The binder covers a patch of the Acetivibrio thermocellus family 2 glycosyl transferase where a helix runs through a short loop into a strand. This surface offers asparagine and isoleucine side chains on the helix, backbone groups and a lysine in the loop, and aromatic rings along the strand.

Target sequence: MYDKPLVSVIIPTFNREKLLPKTIDSVINQTYENWELLIVDDKSTDDTKKVVMDYAKKDNRIKYLLNNGNKGPGAARNFGINNCNGKYIAFLDSDDQWLKNH

Starting nanobody (VHH): QVQLVESGGGLVQAGGSLRLSCTASGYKKKIPRMAWYRQAPGKERELVAAISYGREPNYADSVKGRFTISRDNTKNTVSLQMDSLKPEDTAVYYCNAIVRLKDANGYKRFWGQGTQVTVSS

A model of the two together, with the target as the first chain:
Amino acid sequence: MYDKPLVSVIIPTFNREKLLPKTIDSVINQTYENWELLIVDDKSTDDTKKVVMDYAKKDNRIKYLLNNGNKGPGAARNFGINNCNGKYIAFLDSDDQWLKNH
Amino acid sequence: QVQLVESGGGLVQAGGSLRLSCTASGYKKKIPRMAWYRQAPGKERELVAAISYGREPNYADSVKGRFTISRDNTKNTVSLQMDSLKPEDTAVYYCNAIVRLKDANGYKRFWGQGTQVTVSS
């Protein structure tokens, strides 16, 4: 039978405790439901981790990853790719909103 | 569409070496990222090594210094040289590739069928 394939949404983030909730909410509110959300923290110094962990407690599709490697959005994206399971991989900036139909 | 065929698995004594190879067909351009994953019995699939066009290879900590990933862009082939093998390296090894979606800012992932590597003590 046709399955809805898993989509990995990767958000590289750095010091985005205030902006990230809108971005995460836009993914949660998608009509497509078979996704995993990997928030790749590029060594934030604010409450970014706490914000993500609060979401992850309520929705097991949301995962926090700490990028222990090279700093920068390219390295964080690669870290997300290496750790995701989706048939499709999409990137979303930490201050963007995912449109409802994607 | 893209098909991945692995080869090179087998049975080897601890301390020995194997070379895995994976060729991607059905895609004429250079594949942006190719990788090897492995899955041991009762464990989740894990990344072993990845290589992206124009970037340095990336390795799992458990294989650094023992494994080397390389690619031949003219044939879309990725290889994994595995030296100093340990019984803990026993797993099914899967080739993985991601290809850019032409109409979207994203990628589509493809897997091979896997090749068994068994390291005996």
């Amino acid at each position: 039978m046709y399955d809805k394939p898993l989509v990995s949404v990767i958000i590289p983030t750095f010091n985005r405790e205030k902006l990230l909730p809108k971005t995460i909410d836009s993914v949660i509110n998608q009509t497509y439901e078979n996704w995993e959300l990997l928030i790749v923290d590029d060594k934030s110094t604010d409450d970014t981790k706490k914000v993500v962990m609060d979401y992850a407690k309520k929705d097991n599709r949301i995962k926090y990853l700490l990028n222990n490697g090279n700093k920068g959005p390219g390295a964080a994206r690669n870290f997300g790719i290496n750790n995701c399971n989706g048939k499709y991989i999409a990137f979303l900036d930490s201050d963007d909103q995912w449109l409802k139909n994607h | 569409q893209v098909q991945l065929v692995e080869s090179g698995g087998g049975l080897v004594q601890a301390g020995g070496s194997l070379r895995l190879s994976c060729t991607a067909s059905g895609y004429k351009k250079k594949i942006p990222r190719m990788a090897w994953y492995r899955q041991a019995p009762g464990k989740e699939r894990e990344l072993v090594a990845a290589i992206s066009y124009g970037r340095e290879p990336n390795y799992a900590d458990s294989v650094k210094g023992r494994f080397t990933i390389s690619r031949d862009n003219t044939k879309n082939t990725v290889s994994l040289q595995m030296d100093s093998l340990k019984p803990e390296d026993t797993a099914v090894y899967y080739c993985n590739a991601i290809v850019r979606l032409k109409d979207a800012n994203g990628y589509k992932r493809f897997w091979g069928q896997g090749t068994q590597v068994t390291v005996s003590s």

Residues are numbered sequentially along each chain, without an antibody numbering scheme. All structures and binding effects here are model predictions, and experiments might show something different.

At the start, the binder's Arg33 (CDR1), Leu47 (framework) and Ile98 (CDR3) meet the target helix at Ile81 and Asn82. Its CDR3 residues Leu101, Tyr107, Lys108 and Arg109 lie along the loop and strand. Each variant is made from, and compared with, the parent sequence, meaning the best design up to that point.

## Variant 1

N105H + Y107N, both in CDR3, gives a large predicted loss. The parent's Tyr107 pairs its backbone with target Ile89 and rests against Phe91, while its Asn105 only grazes the strand. The variant has no reliable binding pose. Removing the aromatic ring is a plausible cause, though the histidine may contribute.

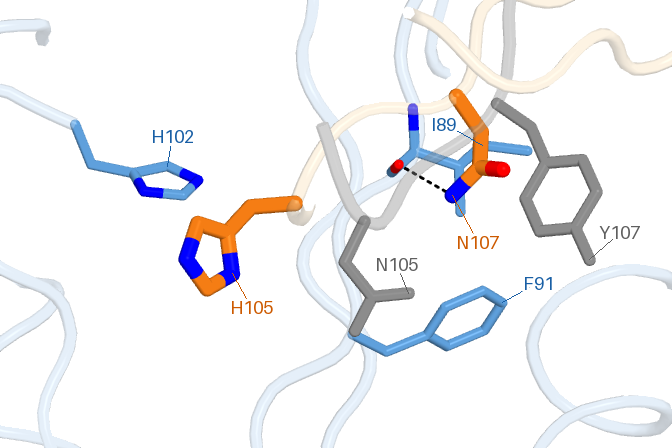
Y107N and N105H, with old side chains in gray, new ones in orange, and target Ile89, Phe91 and His102 in blue. Here and below, any dashes link polar atoms that lie close in one sampled model; the text counts only contacts that most of the models share.

## Variant 2

R33G + N105D + R109L is far inferior by the score. In the parent, Arg33 contacts target Ile81 and hydrogen-bonds to Asn82, and Arg109 bonds to the target backbone at Ile81, Cys84 and Gly86. Glycine and leucine cannot donate side-chain hydrogen bonds, which may explain why the model cannot place this variant with confidence.

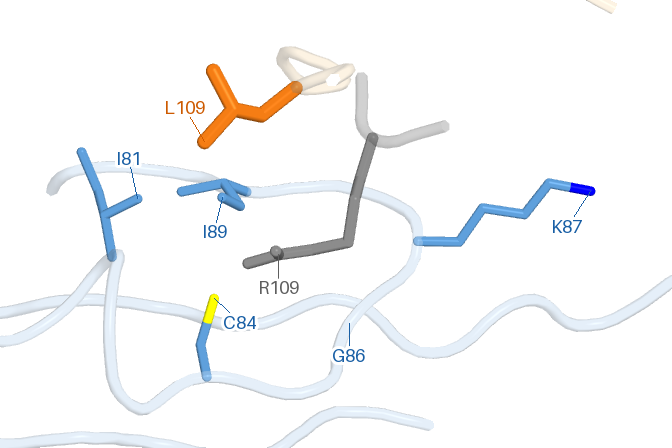
R109L beside target Ile81, Cys84, Gly86, Lys87 and Ile89.

## Variant 3

Y107V + R109F underperforms severely in silico, and no dependable pose emerges. Valine removes the ring that meets target Phe91, while phenylalanine offers no donors to the backbone carbonyls of the target loop. Either change could be responsible.

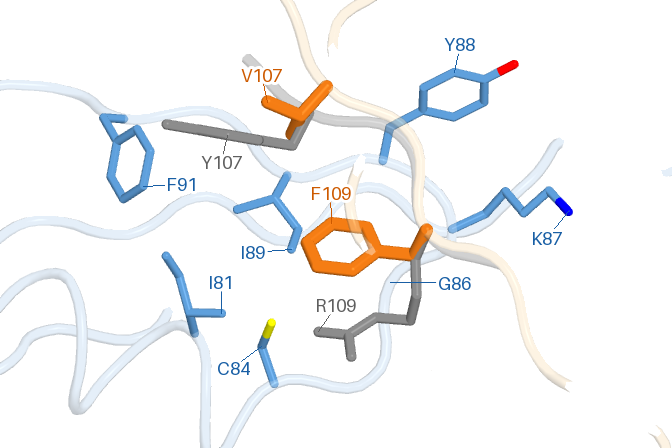
R109F and Y107V laid onto the parent's pose, with target Ile81, Cys84, Gly86, Lys87 and Phe91.

## Variant 4

R33T + Y107I + R109F also brings a large predicted loss, with the pose unresolved. Threonine shortens the binder's reach toward target Asn82, and the CDR3 substitutions again replace the tyrosine and arginine. Hydrophobic character alone seems a poor substitute for their combined contacts.

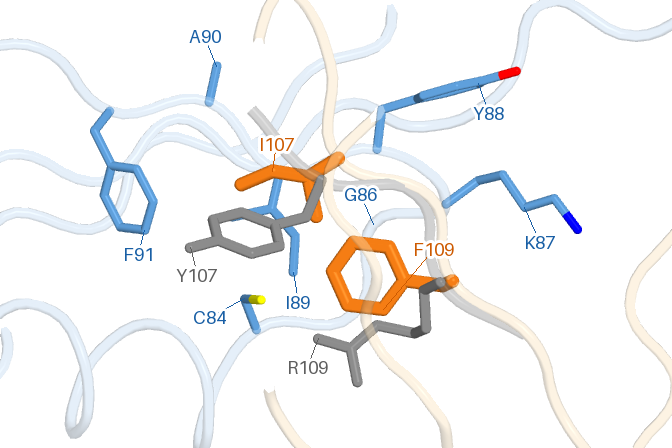
R109F and Y107I superimposed on the parent's pose, near target Cys84, Gly86, Lys87, Ile89 and Phe91.

## Variant 5

G106P + K108E outperforms the starting design in silico and becomes the parent sequence. Binder Lys108 hydrogen-bonds to target Tyr88 but carries the same charge as nearby Lys87. Glutamate gives up that bond, lies against both residues and forms a salt bridge with Lys87.

The binder's Pro106, like the glycine before it, only brushes target Ile89, but its neighbor Asn105 now contacts target Ala90 and bonds to the Phe91 backbone. Charge complementarity and a stiffer CDR3 are both reasonable explanations, and this variant cannot separate them.

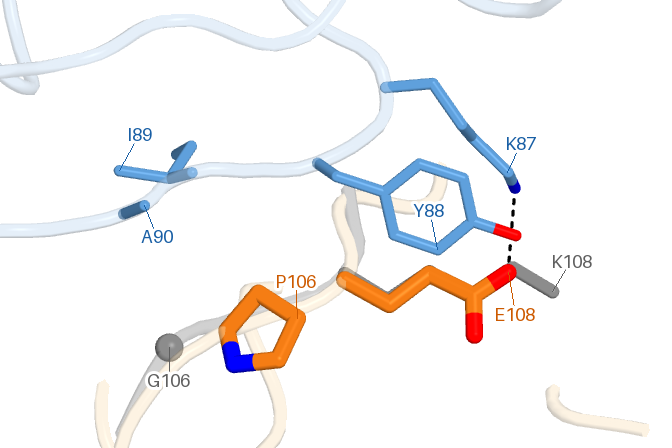
K108E and G106P alongside target Lys87, Tyr88, Ile89 and Ala90.

## Variant 6

N105L + E108L is inferior by the score. Binder Leu108 still touches target Lys87 and Tyr88 but cannot form the salt bridge. Leu105 loses the asparagine's contacts, including its bond to the target's Phe91 backbone. Elsewhere, binder Pro106 gains contact with target Ala90 while binder Leu101 leaves target Tyr88. The lost polar interactions probably outweigh what the leucines offer.

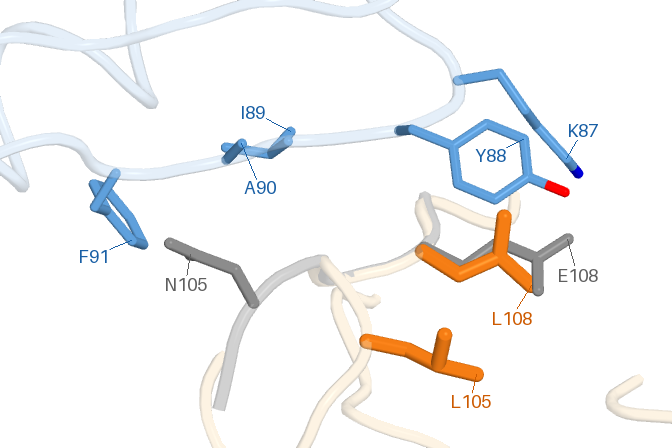
E108L and N105L with the target segment from Lys87 to Phe91.

## Variant 7

A large predicted loss follows from R33S + N105L + R109S, which has no trustworthy pose. Serine can hydrogen-bond, but it is probably too short to reach target Asn82 from position 33 or the loop backbone from 109. Leucine also removes the amide that engages target Phe91.

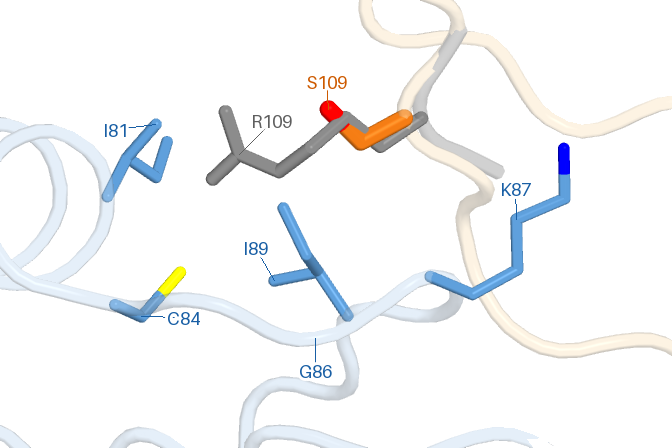
R109S laid onto the parent's pose, facing target Ile81, Cys84, Gly86 and Lys87.

## Variant 8

N58D + A104P yields a predicted gain, and both substitutions are carried forward. In CDR2, Asp58 lightly touches target Asn78 and Asn82, where the asparagine grazes only Asn82. CDR3 position 104 has no persistent target contact before or after. Binder Arg109 recovers a hydrogen bond to the target's Cys84 backbone. The direct contacts explain little, although proline may help hold CDR3 in a suitable shape.

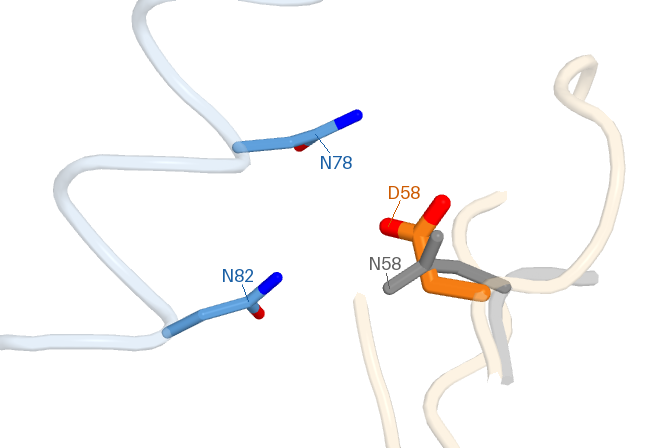
N58D near target Asn78 and Asn82.

## Variant 9

R33Y + R109K is about level by the score, so the parent sequence stays. Binder Tyr33 preserves the contact with target Ile81 and the bond to Asn82, and also leans on Asn78, to which binder Asp58 now hydrogen-bonds. Lys109 keeps the bonds to target Cys84, Gly86 and Lys87, though it no longer nestles against Lys87. A long, positively charged donor appears able to stand in for arginine, at least alongside Tyr33.

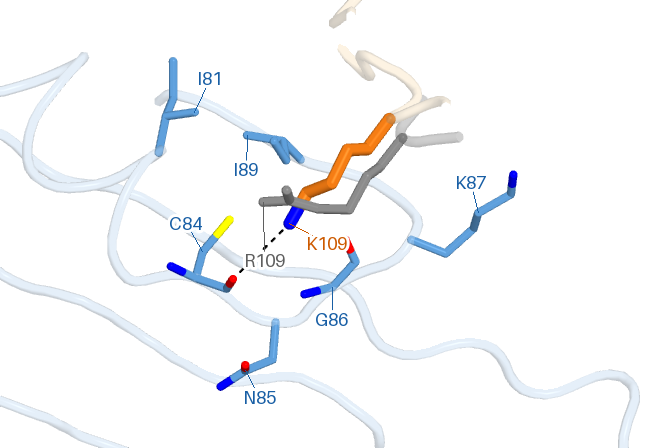
R109K among target Ile81, Cys84, Asn85, Gly86, Lys87 and Ile89.

## Variant 10

K30N + P32Y + R33Q, all in CDR1, is superior by the score and becomes the parent sequence. Where the binder's Pro32 makes no lasting contact, Tyr32 hydrogen-bonds to target Asn78 and lies against Ile81. Binder Gln33 retains the bond to target Asn82 but gives up Ile81, and position 30 stays off the interface. Tyrosine's ring and hydroxyl suit this partly polar helix face and may drive the gain, though its effect is not isolated.

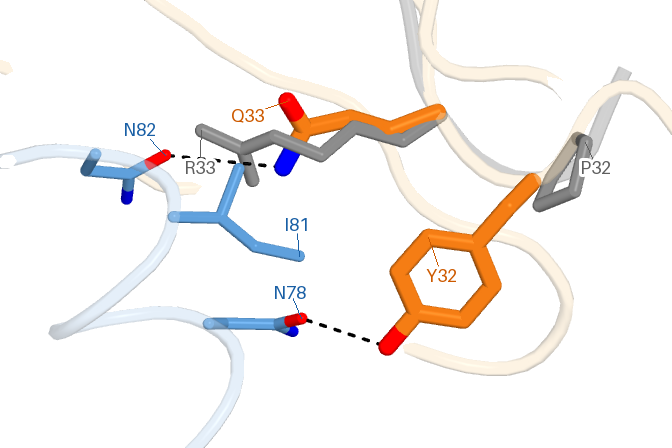
R33Q and P32Y against target Asn78, Ile81 and Asn82.

## Variant 11

P106F + E108Y underperforms in silico. Binder Phe106 adds contact with target Ala90 and His102, while Tyr108 stays against target Lys87 and Tyr88 without the salt bridge. Binder Asn105 rearranges, trading its earlier hold on target Ala90 and Phe91 for a bond to Arg77 and backbone pairing with Phe91. The new contacts apparently do not make up for losing the charge pair, the proline, or both.

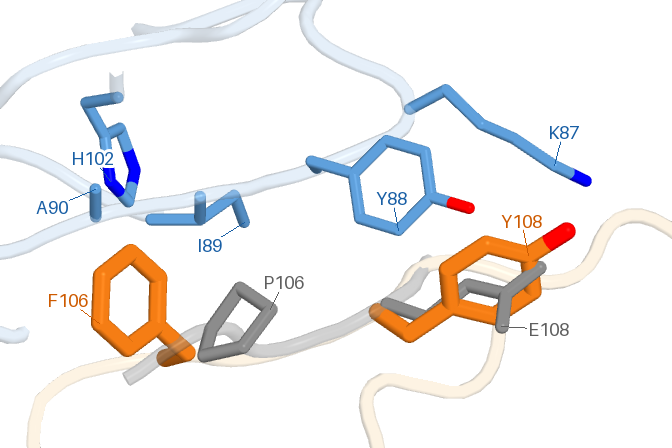
E108Y and P106F with target Lys87, Tyr88, Ile89, Ala90 and His102.

## Variant 12

Y32D + D58S + R109Y produces a large predicted loss and no credible pose. Aspartate removes the ring covering target Ile81, and serine alters a marginal helix contact. Tyrosine at 109 probably cannot reproduce arginine's spread of hydrogen bonds to the target loop.

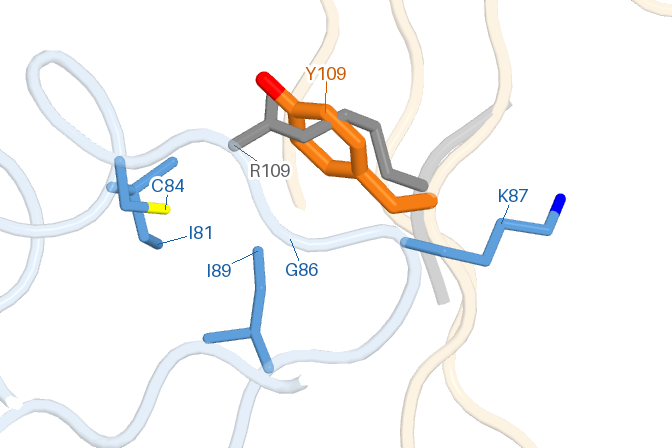
R109Y overlaid on the parent's pose, with target Ile81, Cys84, Gly86 and Lys87.

## Variant 13

D58N + E108Y is far inferior by the score. Binder Tyr108 again touches target Lys87 and Tyr88 without a salt bridge, Asn58 loses the faint contact with target Asn78, and binder Pro106 gains contact with target Tyr88. Since the proline is retained, the result suggests that one or both acidic residues matter. These modest contact changes do not fully explain the size of the loss.

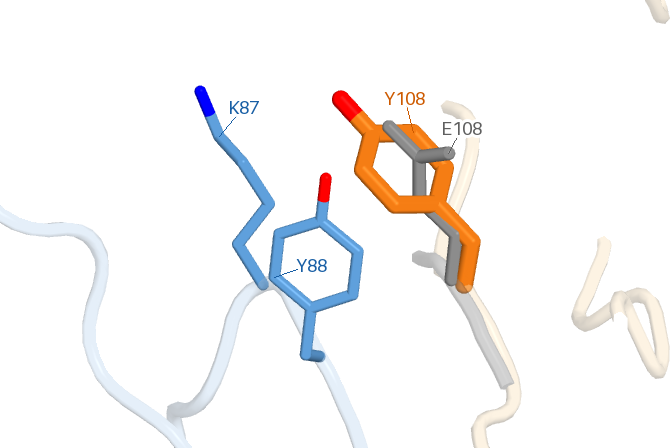
E108Y next to target Lys87 and Tyr88.

## Variant 14

L101W + N105L + R109T underperforms heavily in silico and cannot be positioned reliably. Tryptophan may crowd target Tyr88, where the parent's Leu101 sits. Leucine at 105 lacks the amide that bonds to target Phe91, and threonine is likely too short to span the target loop. Their separate effects are unknown.

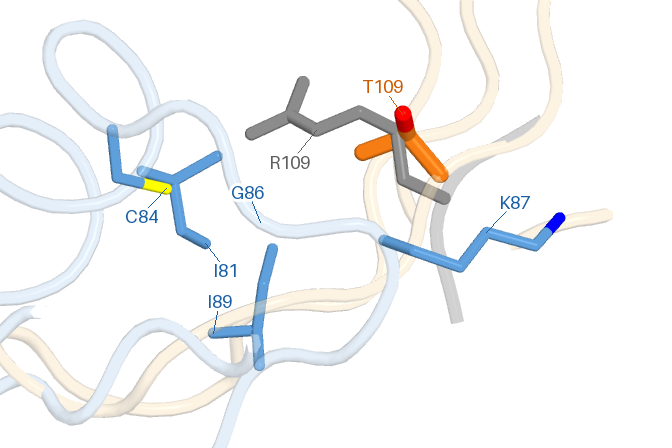
R109T placed on the parent's pose, beside target Ile81, Cys84, Gly86 and Lys87.

## Variant 15

With I98L + Y107R + E108S, the predicted loss is large and the pose uncertain. Leucine reshapes the side chain that fits against target Ile81 and Ile89, arginine brings charge to the hydrophobic Phe91 contact, and serine removes the partner of target Lys87. Keeping binder Arg109 is evidently not enough by itself.

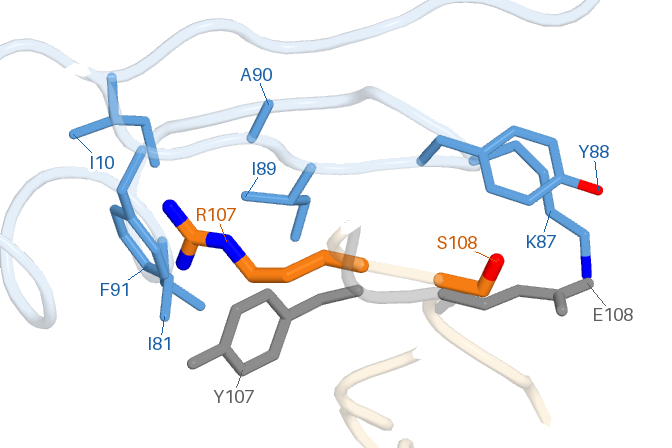
Y107R and E108S laid onto the parent's pose, with target Lys87, Tyr88, Ile89 and Phe91.

## Variant 16

Y32V + L101D results in a predicted loss. Binder Val32 loses tyrosine's contacts with target Asn78 and Ile81, and Asp101 loses leucine's contact with target Tyr88. Neither new residue engages the target consistently. Valine is probably too small, and a carboxylate is poorly suited to lying against an aromatic ring.

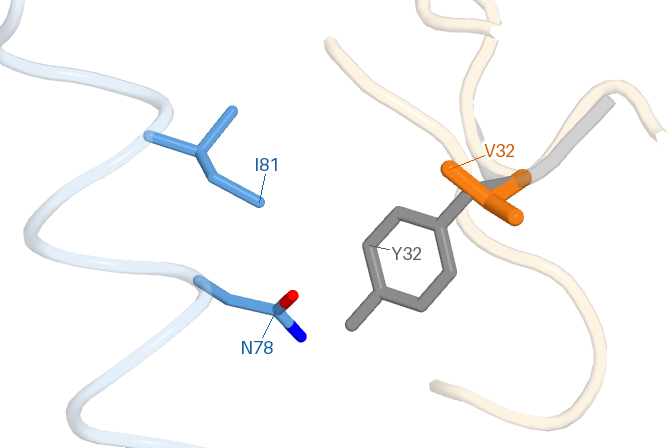
Y32V near target Asn78 and Ile81.

## Variant 17

D58H + Y107I + E108L proves far inferior by the score, with no convincing pose. It removes the acid near target Asn78, the ring against Phe91 and the salt bridge to Lys87. Isoleucine could in principle keep the backbone pairing with target Ile89, so any harm at position 107 likely stems from the changed side-chain shape.

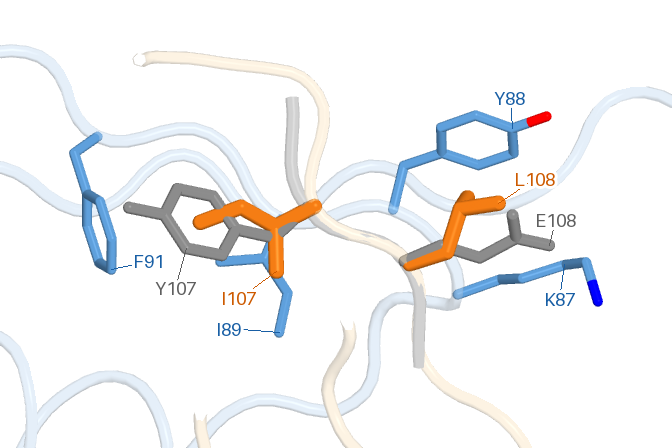
Y107I and E108L alongside target Lys87, Tyr88, Ile89 and Phe91.

## Variant 18

S52H + I98N + R109W underperforms by a wide margin in silico, leaving its placement unclear. Histidine enlarges a CDR2 residue that only skims target Asn78, and asparagine puts a polar group at the contact with target Ile81 and Ile89. Tryptophan at 109 is probably too rigid and too poor in donors to serve the loop backbone.

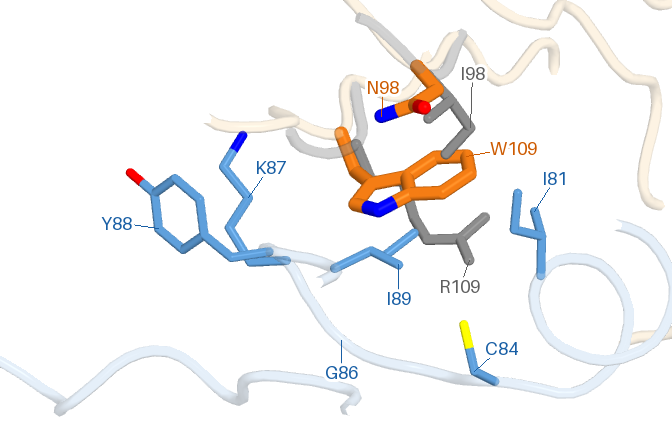
R109W and I98N superimposed on the parent's pose, with target Ile81, Cys84, Gly86, Lys87 and Ile89.

## The resulting design

Variant 10 is the best overall and is far superior to the starting design by the score. It carries K30N + P32Y + R33Q + N58D + A104P + G106P + K108E, and its interface is predicted with confidence.

Final sequence: QVQLVESGGGLVQAGGSLRLSCTASGYKKNIYQMAWYRQAPGKERELVAAISYGREPDYADSVKGRFTISRDNTKNTVSLQMDSLKPEDTAVYYCNAIVRLKDPNPYERFWGQGTQVTVSS

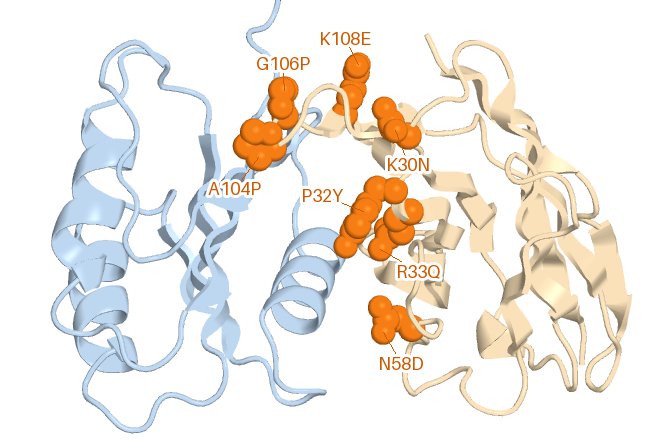
The whole final complex, with the target in pale blue, the binder in pale orange and side chains that differ from the start as orange spheres.

## What the predictions favor

Along the target loop and strand, the predictions favor a long, cationic donor at binder position 109 to bond with the Cys84 and Gly86 backbone: arginine, or possibly lysine. They favor glutamate at 108 opposite target Lys87, tyrosine at 107 pairing with target Ile89 and covering Phe91, and asparagine at 105 for the Phe91 backbone. The binder's aliphatic Ile98 suits target Ile81 and Ile89, as its Leu101 suits target Tyr88. Prolines at 104 and 106 accompany gains and may steady CDR3.

On the helix side, they favor tyrosine at 32 for target Asn78 and Ile81, and a residue at 33 long enough to hydrogen-bond to target Asn82, as glutamine, arginine and tyrosine all do. Aspartate at 58 may help. Binder Leu47 and Arg55 touch target Asn82 and Gly74 respectively, but remain untested.

The substitutions to avoid are short, aliphatic or aromatic residues at 109, loss of the ring at 107, neutral residues at 108, leucine at 105, and polar residues at 98 or 101. Because every variant combines substitutions, each of these preferences is an inference. Together they suggest that predicted binding depends more on matching the target's backbone groups and charge than on adding hydrophobic bulk.